Side-chain replacements in an antibody Fv directed at ribosomal silencing factor RsfS

The target, bacterial RsfS: MDSKEKALKTAEFLHDKKAQDIKILELKELTIITDYFVICSAESTTQVKALAEYLQETMQQEGYKLYGIEGFSHAHWVLMDYGDVIVHIFLEETRRYYDLERLWLDAPRIQIEKITSDKSRAVYR

The starting Fv, heavy and light chains: VH: EVQLVESGGGLVQPGGSLRLSCAASGFDIERYFIHWVRQAPGKGLEWVAYIRLSRGTTDYADSVKGRFTISADTSKNTAYLQMNSLRAEDTAVYYCSRYRIVELGTLVGDYWGQGTLVTVSS VL: DIQMTQSPSSLSASVGDRVTITCRASQAIRHLLAWYQQKPGKAPKLLIYAASSLQSGVPSRFSGSGSGTDFTLTISSLQPEDFATYYCQSLAKGLTFGQGTKVEIK

Modelled complex:
């Protein structure tokens, strides 16, 4: 409930900062690790770092605690642990190589169009 | 440097209780999973319990459910395993271990304590 | 809970041998498997995570393969320091270990 809303919020922030190919995987019933993966791509290591820094700043402003960050200095694959949401920011080549989505093929996906729809609906009200 | 130090083991009679401590240094236990894993003399490893403070979640092996309770005190950076209704088959070296989330969406037990021996015998 | 079955329970080998140890899960666990090494009187040491990813500082003679239910740890050329007991662990729900495989000097 809160975890789904947190996942949608992270995707929104990443979209605002021009992350590519954002996917949300629901893991609640599949693992003890987290409730959601939020996965996206960037074209360069500089953009990967910029996405991670932006997300950290915007999530902190929303009151969400970052419990861990891995891979930031190399920036081919940054993992950001928000507890019930884990964010994966990939350099595009690295995403294709590891194919994390295939490893979790049976995980339900949350549709990104609902983020846009909810935002539009809220604005009109 | 990362360290985990177990304490509180000893000799106890069947039906008795012990509380094990896992004192952590060099990292904040709130940011990781803390696991208890035991090993009976001459036997293999058996996972016992974990706690993840960031989500407030715990889980237990079927063999210890209802008898063991894992907890933590963040002000002391220490995890605990309360063991009640002890049985002879609970005799083991008890390890605590730090598990962290790594790439590919899995866990790794990357640091382990030296273990503390619990002997349940009349 | 997921049951993890290792084969063999023990083996004897010489330095330089290729050693293969298998682990079978009672149900599919994807890539959620780790391999550990344990020497007598010591805590376990992580070797392989995510079925096939080598932990930092572990020699390249160790490799892992498999997914789903069937997994293999391979030591391509056994060294004197590799005589130990090896465990697989499921990282799916239940977090169970295999019963172990002891690798001894022939």
């Amino acid at each position: 409930m809160d975890s789904k809303e947190k996942a949608l919020k992270t995707a929104e922030f990443l979209h605002d900062k021009k992350a590519q190919d954002i996917k949300i995987l629901e893991l609640k019933e599949l693992t003890i690790i987290t409730d959601y993966f939020v996965i996206c791509s960037a074209e360069s290591t500089t953009q990967v770092k910029a996405l991670a820094e932006y997300l950290q700043e915007t999530m902190q402003q929303e009151g969400y605690k970052l419990y861990g960050i891995e891979g930031f200095s190399h920036a081919h694959w940054v993992l950001m642990d928000y507890g019930d949401v884990i964010v994966h920011i990939f350099l595009e080549e690295t995403r294709r190589y590891y194919d994390l989505e295939r490893l979790w093929l049976d995980a339900p996906r949350i549709q990104i169009e609902k983020i846009t729809s909810d935002k539009s609906r809220a604005v009109y009200r | 440097e990362v360290q985990l130090v177990e304490s509180g083991g000893g000799l106890v009679q069947p039906g008795g209780s012990l509380r094990l401590s896992c004192a952590a240094s060099g990292f904040d236990i709130e940011r990781y999973f803390i696991h208890w894993v035991r090993q009976a003399p001459g036997k293999g490893l058996e996972w016992v319990a974990y706690i993840r403070l960031s989500r407030g979640t715990t889980d237990y092996a079927d063999s210890v459910k209802g008898r063991f309770t894992i907890s933590a005190d963040t002000s002391k950076n220490t995890a605990y395993l309360q063991m009640n209704s002890l049985r002879a088959e609970d005799t083991a070296v008890y390890y605590c271990s730090r598990y962290r989330i790594v790439e590919l969406g899995t866990l790794v037990g990357d640091y382990w304590g030296q273990g503390t021996l619990v002997t349940v015998s009349s | 809970d997921i049951q993890m079955t290792q084969s063999p329970s023990s083996l004897s080998a010489s330095v330089g041998d290729r050693v293969t140890i298998t682990c079978r899960a009672s149900q599919a666990i994807r890539h959620l498997l780790a391999w550990y090494q344990q020497k007598p009187g010591k805590a376990p040491k992580l070797l392989i995570y995510a079925a096939s990813s080598l932990q930092s500082g572990v020699p390249s003679r160790f490799s892992g393969s498999g997914s789903g239910t069937d997994f293999t740890l391979t030591i391509s050329s056994l060294q004197p320091e590799d005589f130990a007991t090896y465990y697989c662990q499921s990282l799916a729900k239940g977090l169970t270990f295999g019963q172990g495989t002891k690798v001894e000097i022939k």

The site on RsfS includes a loop bearing Ile32, Ile33 and Asp35, strands carrying Tyr67, Glu70, Trp77, Leu79, Asp81 and Ile86, and the helical residues Tyr98, Leu103 and Trp104. Numbering is sequential along each chain. Antibody residues are marked heavy or light, and unmarked residues belong to RsfS. All structures and binding effects described here are computed, not measured. Each trial modifies the best design so far, the incumbent, and is compared with it.

Trial 1. Heavy R31D, in CDR-H1, is predicted to be neutral. The arginine hydrogen-bonds to the backbone of Tyr67, whereas the aspartate rests against that residue and forms a salt bridge with Lys65. One polar interaction apparently substitutes for another, and the starting design remains the incumbent.

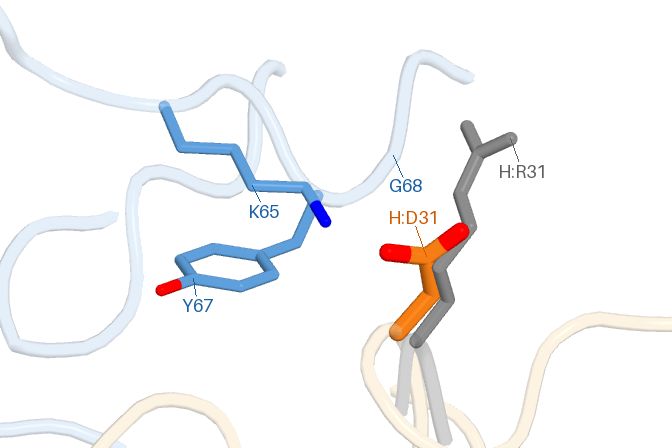
Heavy R31D near Lys65, Tyr67 and Gly68, with the old side chain in gray, the new one in orange and target residues in blue. Each close-up shows one of several predicted models, with close polar atoms joined by dashes; the text follows the consensus of the predictions, so the two can differ.

Trial 2. With heavy R52H/R55Y and light L32F, predicted affinity falls sharply. In CDR-H2 of the incumbent, heavy Arg52 pairs with Asp81 and bonds to the Ile33 backbone, while heavy Arg55 pairs with Asp35. Light Leu32 lies against Trp104. The variant yields no reliable model of the complex and is discarded. Removing positive charges from an acidic patch is a plausible cause, though the replacements are not tested separately.

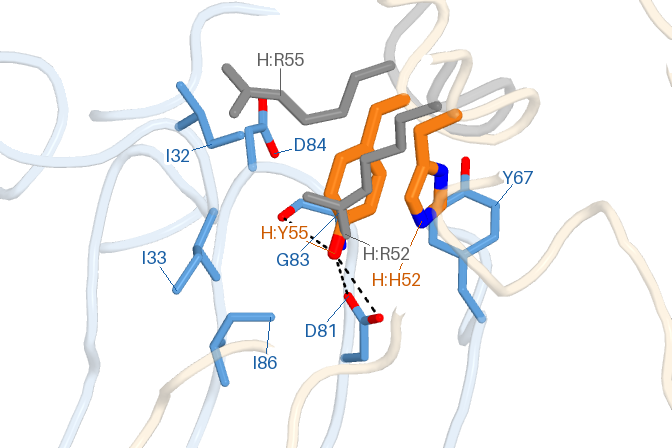
Heavy R52H/R55Y with Ile32, Ile33, Asp81, Gly83 and Asp84.

Trial 3. Heavy S54A, in CDR-H2, increases predicted affinity and gives a new incumbent. Both serine and alanine contact Tyr67, but a methyl group may suit the aromatic surface better than a hydroxyl, which is costly to strip of water. The neighbors also adjust. Heavy Glu30 reaches Tyr67, and heavy Arg55 gains contact with Thr34 and a hydrogen bond to the Ile32 backbone, while heavy Arg52 loses its bond to Ile33.

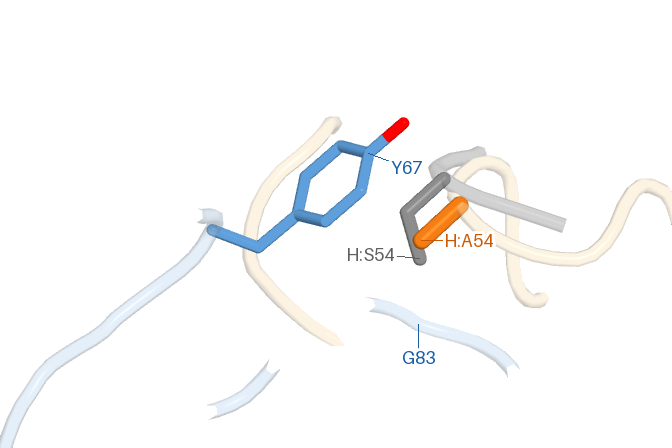
Heavy S54A beside Tyr67 and Gly83.

Trial 4. Heavy E103S/L104K with light L32F leaves predicted affinity about level. In CDR-H3, heavy Ser103 gives up the glutamate's contact with Trp77, and heavy Lys104 keeps the leucine's contacts with Trp77 and Tyr98 but misses Leu103. The larger light Phe32 reaches Ile33 as well as Trp104, and a salt bridge appears between heavy Arg100 and Glu70. Gains and losses may cancel, and the incumbent stays.

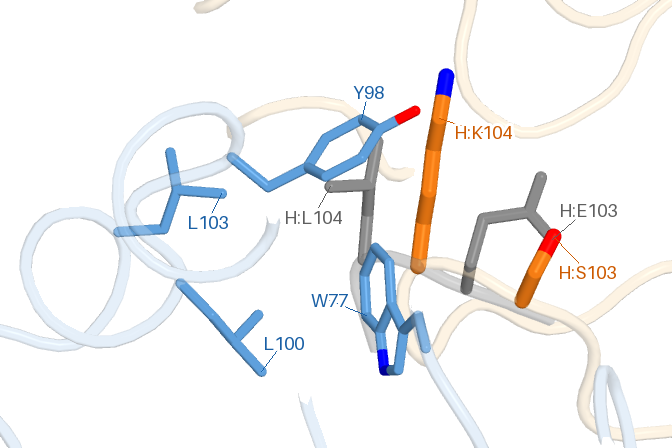
Heavy E103S/L104K with Trp77, Tyr98, Leu100 and Leu103.

Trial 5. Heavy L104I alone makes no appreciable difference to the prediction and is not adopted. Isoleucine retains contact with Trp77 and Leu103 and loses Tyr98, while its backbone gains a hydrogen bond to Trp104. In this background, either isomer seems to serve the hydrophobic patch.

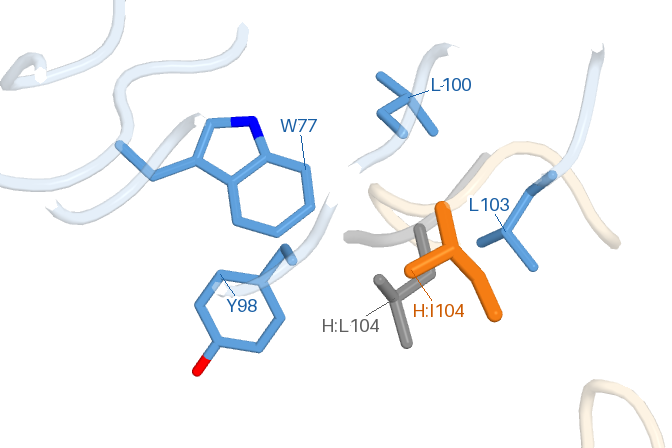
Heavy L104I among Trp77, Tyr98, Leu100 and Leu103.

Trial 6. Heavy R31H/V102T/L104I comes out far ahead in the prediction and becomes the incumbent. Where heavy Arg31 simply leaned on Tyr67, histidine also contacts Gly68 and hydrogen-bonds to Glu70 and Asp81. An imidazole, with a nitrogen on each side of its ring, is well suited to linking carboxylates. Heavy Thr102 only grazes Trp77 and His88, much as the valine grazed Leu79. Heavy Ile104 contacts Tyr98 and Leu103, gives up Trp77 and makes the backbone bond to Trp104. Nearby, heavy Ile101 gains Leu79. The histidine is the likeliest source of the gain, but no variant isolates it.

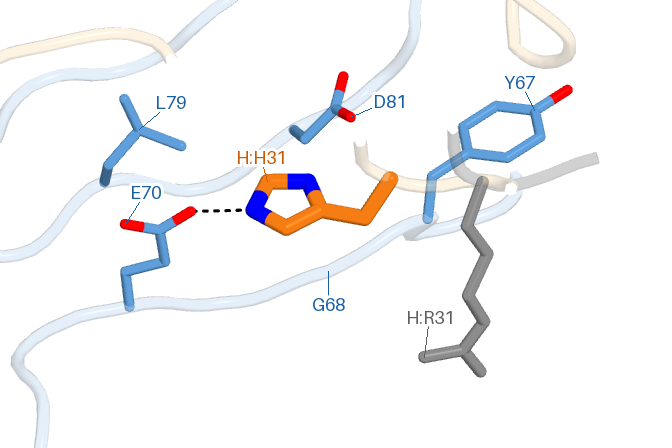
Heavy R31H with Tyr67, Gly68, Glu70, Leu79 and Asp81.

Trial 7. For heavy Y50F/R55Y with light R30Y, the predicted effect is strongly negative, and the incumbent stands. The replacements remove the hydroxyl of heavy Tyr50, which lies against Ile32, and the charges that pair heavy Arg55 with Asp35 and light Arg30 with Asp106. No dependable binding arrangement emerges, so the new contacts are unknown. The lost salt bridges are reasonable suspects, since neutral tyrosine cannot reproduce them.

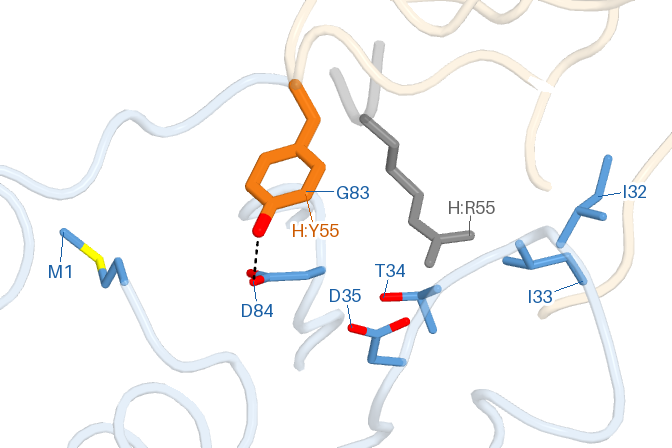
Heavy R55Y with Ile32, Ile33, Thr34, Asp35, Gly83 and Asp84.

Trial 8. Heavy I101L, in CDR-H3, causes a large decrease in predicted affinity and is rejected. Isoleucine fits against Ile33, Leu79 and Ile86, but leucine misses Ile33. Heavy His31 also loses its hold on Gly68 and Glu70, and new hydrogen bonds to the backbones of Tyr67 and Ile33 do not compensate. The isomers differ only in where they branch, suggesting that this pocket selects for shape as well as hydrophobicity.

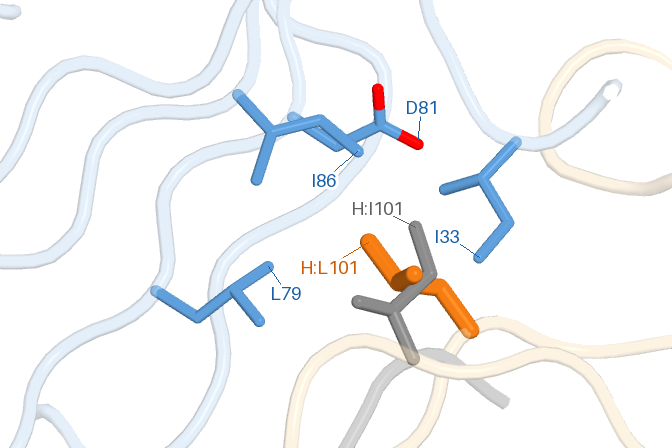
Heavy I101L with Ile33, Leu79, Asp81 and Ile86.

Trial 9. Heavy F33Y/R100L/I101V falls far behind in the prediction and is dropped. In the incumbent, heavy Phe33 of CDR-H1 covers Ile32 and Ile33, heavy Ile101 occupies the adjoining pocket, and heavy Arg100 just brushes Glu70 and Trp77. The variant cannot be placed on RsfS with confidence. Adding a hydroxyl to a nonpolar contact and shortening the pocket residue could each do harm, as could the lost charge, but their effects cannot be separated.

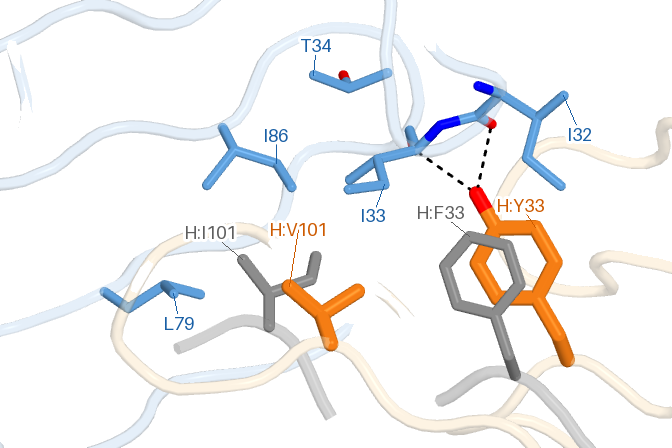
Heavy F33Y/I101V with Ile32, Ile33, Thr34, Leu79 and Ile86.

Trial 10. Heavy G105A, in CDR-H3, is predicted to be strongly deleterious, so glycine is kept. The glycine sits at the edge of contact with Ile33, Phe37, Leu100 and Trp104, and alanine presses on Phe37 and Trp104. Added contact is thus no guarantee of improvement. The methyl group may crowd the site, or the loop may need a backbone conformation that only glycine adopts easily.

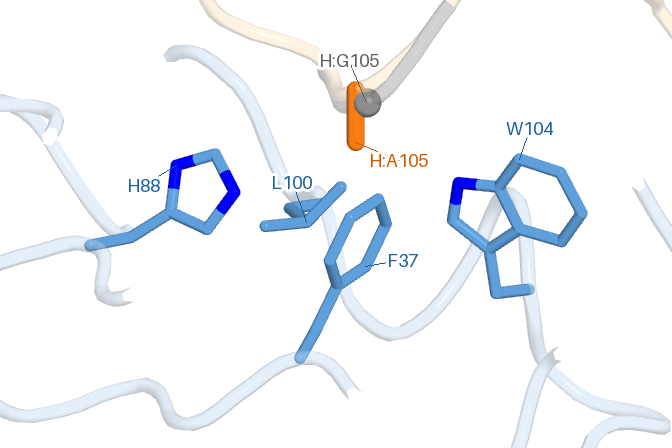
Heavy G105A with Phe37, His88, Leu100 and Trp104.

Trial 11. Predicted affinity decreases with heavy Y50N/I104Y and light R30N, and the incumbent is retained. The short heavy Asn50 scarcely reaches Ile32. Heavy Tyr104 contacts Trp77 and Tyr98 but loses Leu103 and the backbone bond to Trp104, while light Asn30 exchanges the Asp106 salt bridge for contact with Leu103. The Fv shifts on the target, and heavy His31 leaves Gly68 and Glu70. The penalty may be spread across these changes.

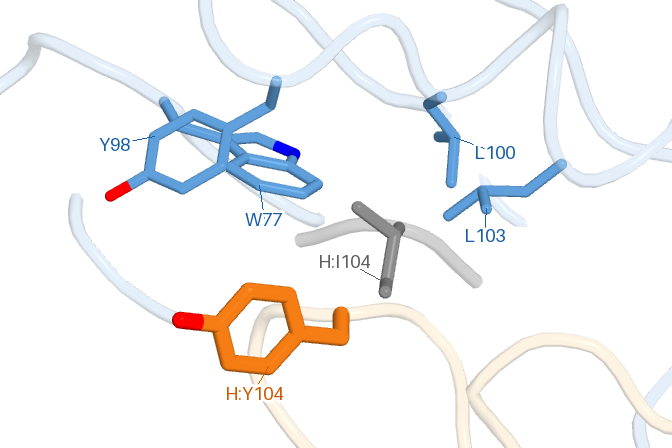
Heavy I104Y with Trp77, Tyr98, Leu100 and Leu103.

Trial 12. Heavy I104L, which restores the original leucine, raises predicted affinity and is carried forward. Both residues contact Tyr98 and Leu103 and make the backbone bond to Trp104, so the contacts do not explain the gain. Because the isomers were equivalent in trial 5, the preference may depend on the surrounding sequence. The result also suggests that the advance in trial 6 came from heavy His31, heavy Thr102 or both.

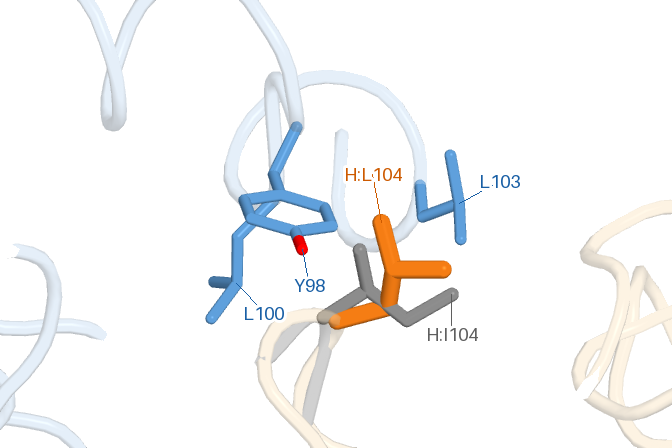
Heavy I104L with Tyr98, Leu100 and Leu103.

Trial 13. The predicted effect of light Y49L, a framework replacement, is negligible, and the incumbent is unchanged. The tyrosine only skims Tyr98, and leucine makes no lasting contact with RsfS. The backbone bond from heavy Leu104 to Trp104 also disappears, suggesting that neither interaction is decisive.

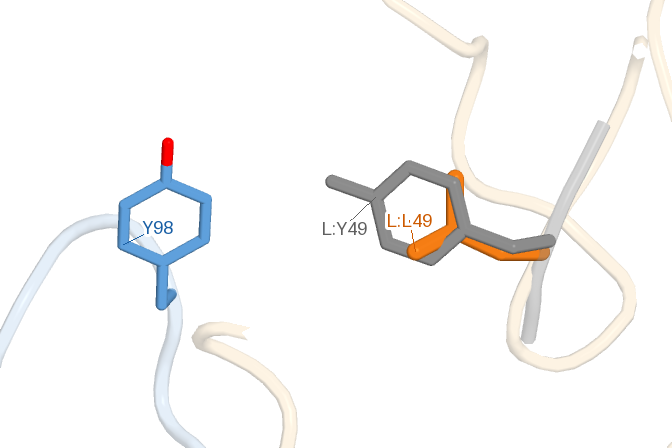
Light Y49L near Tyr98.

Trial 14. Under heavy Y50Q/R55Q/G105S, predicted affinity falls steeply, and the variant is set aside. Heavy Gln50 still touches Ile32. Heavy Gln55 lies against Gly83 and Asp84 but lacks the arginine's salt bridge to Asp35 and bond to the Ile32 backbone. Heavy Ser105 presses on Phe37 and Trp104, as alanine did, and heavy His31 again loses Gly68 and Glu70. Both the lost charge and the side chain replacing glycine could contribute.

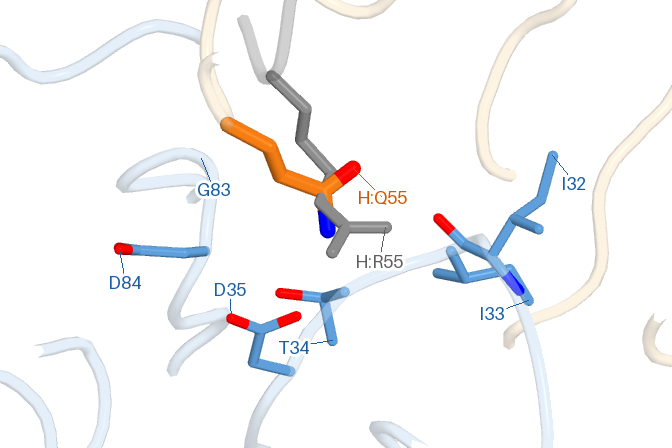
Heavy R55Q with Ile32, Ile33, Thr34, Asp35, Gly83 and Asp84.

The best design is that of trial 12, which differs from the start by heavy R31H/S54A/V102T. It is predicted to bind far better than the starting Fv, and its interface is modelled with confidence.

Its sequence: VH: EVQLVESGGGLVQPGGSLRLSCAASGFDIEHYFIHWVRQAPGKGLEWVAYIRLARGTTDYADSVKGRFTISADTSKNTAYLQMNSLRAEDTAVYYCSRYRITELGTLVGDYWGQGTLVTVSS VL: DIQMTQSPSSLSASVGDRVTITCRASQAIRHLLAWYQQKPGKAPKLLIYAASSLQSGVPSRFSGSGSGTDFTLTISSLQPEDFATYYCQSLAKGLTFGQGTKVEIK

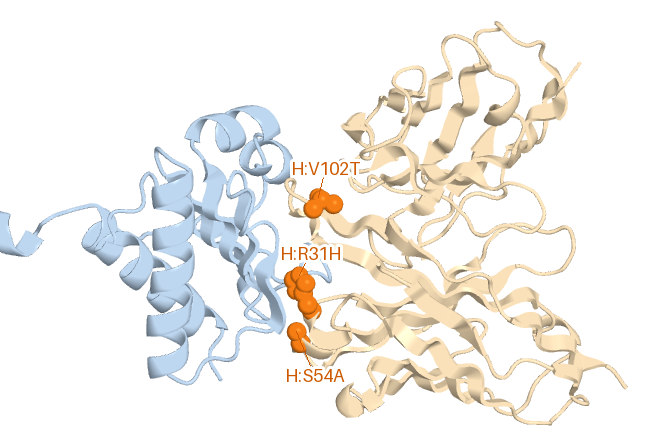
The final complex, with RsfS in pale blue, the Fv in pale orange and side chains that differ from the start as orange spheres.

Against RsfS, the predictions favor a closely fitted hydrophobic center flanked by partners for the target's carboxylates. At the center, they favor isoleucine at heavy 101, against Ile33, Leu79 and Ile86, and glycine at heavy 105. Heavy Phe33, Tyr50 and Leu107 and light Leu95 cover Ile32. Alanine at heavy 54 suits Tyr67, and leucine at heavy 104 suits Tyr98 and Leu103, while light His31 and Leu32 meet Trp104.

Among the polar contacts, the predictions favor histidine at heavy 31, engaging Glu70 and Asp81, and arginines at heavy 52, heavy 55 and light 30, facing Asp81, Asp35 and Asp106 respectively. The evidence for these comes from combined replacements and is less direct. Heavy 103 and light 49 appear more tolerant. The changes to avoid are reshaping heavy Ile101, adding a side chain at heavy 105 and, probably, removing those arginines or pulling heavy His31 away from Glu70.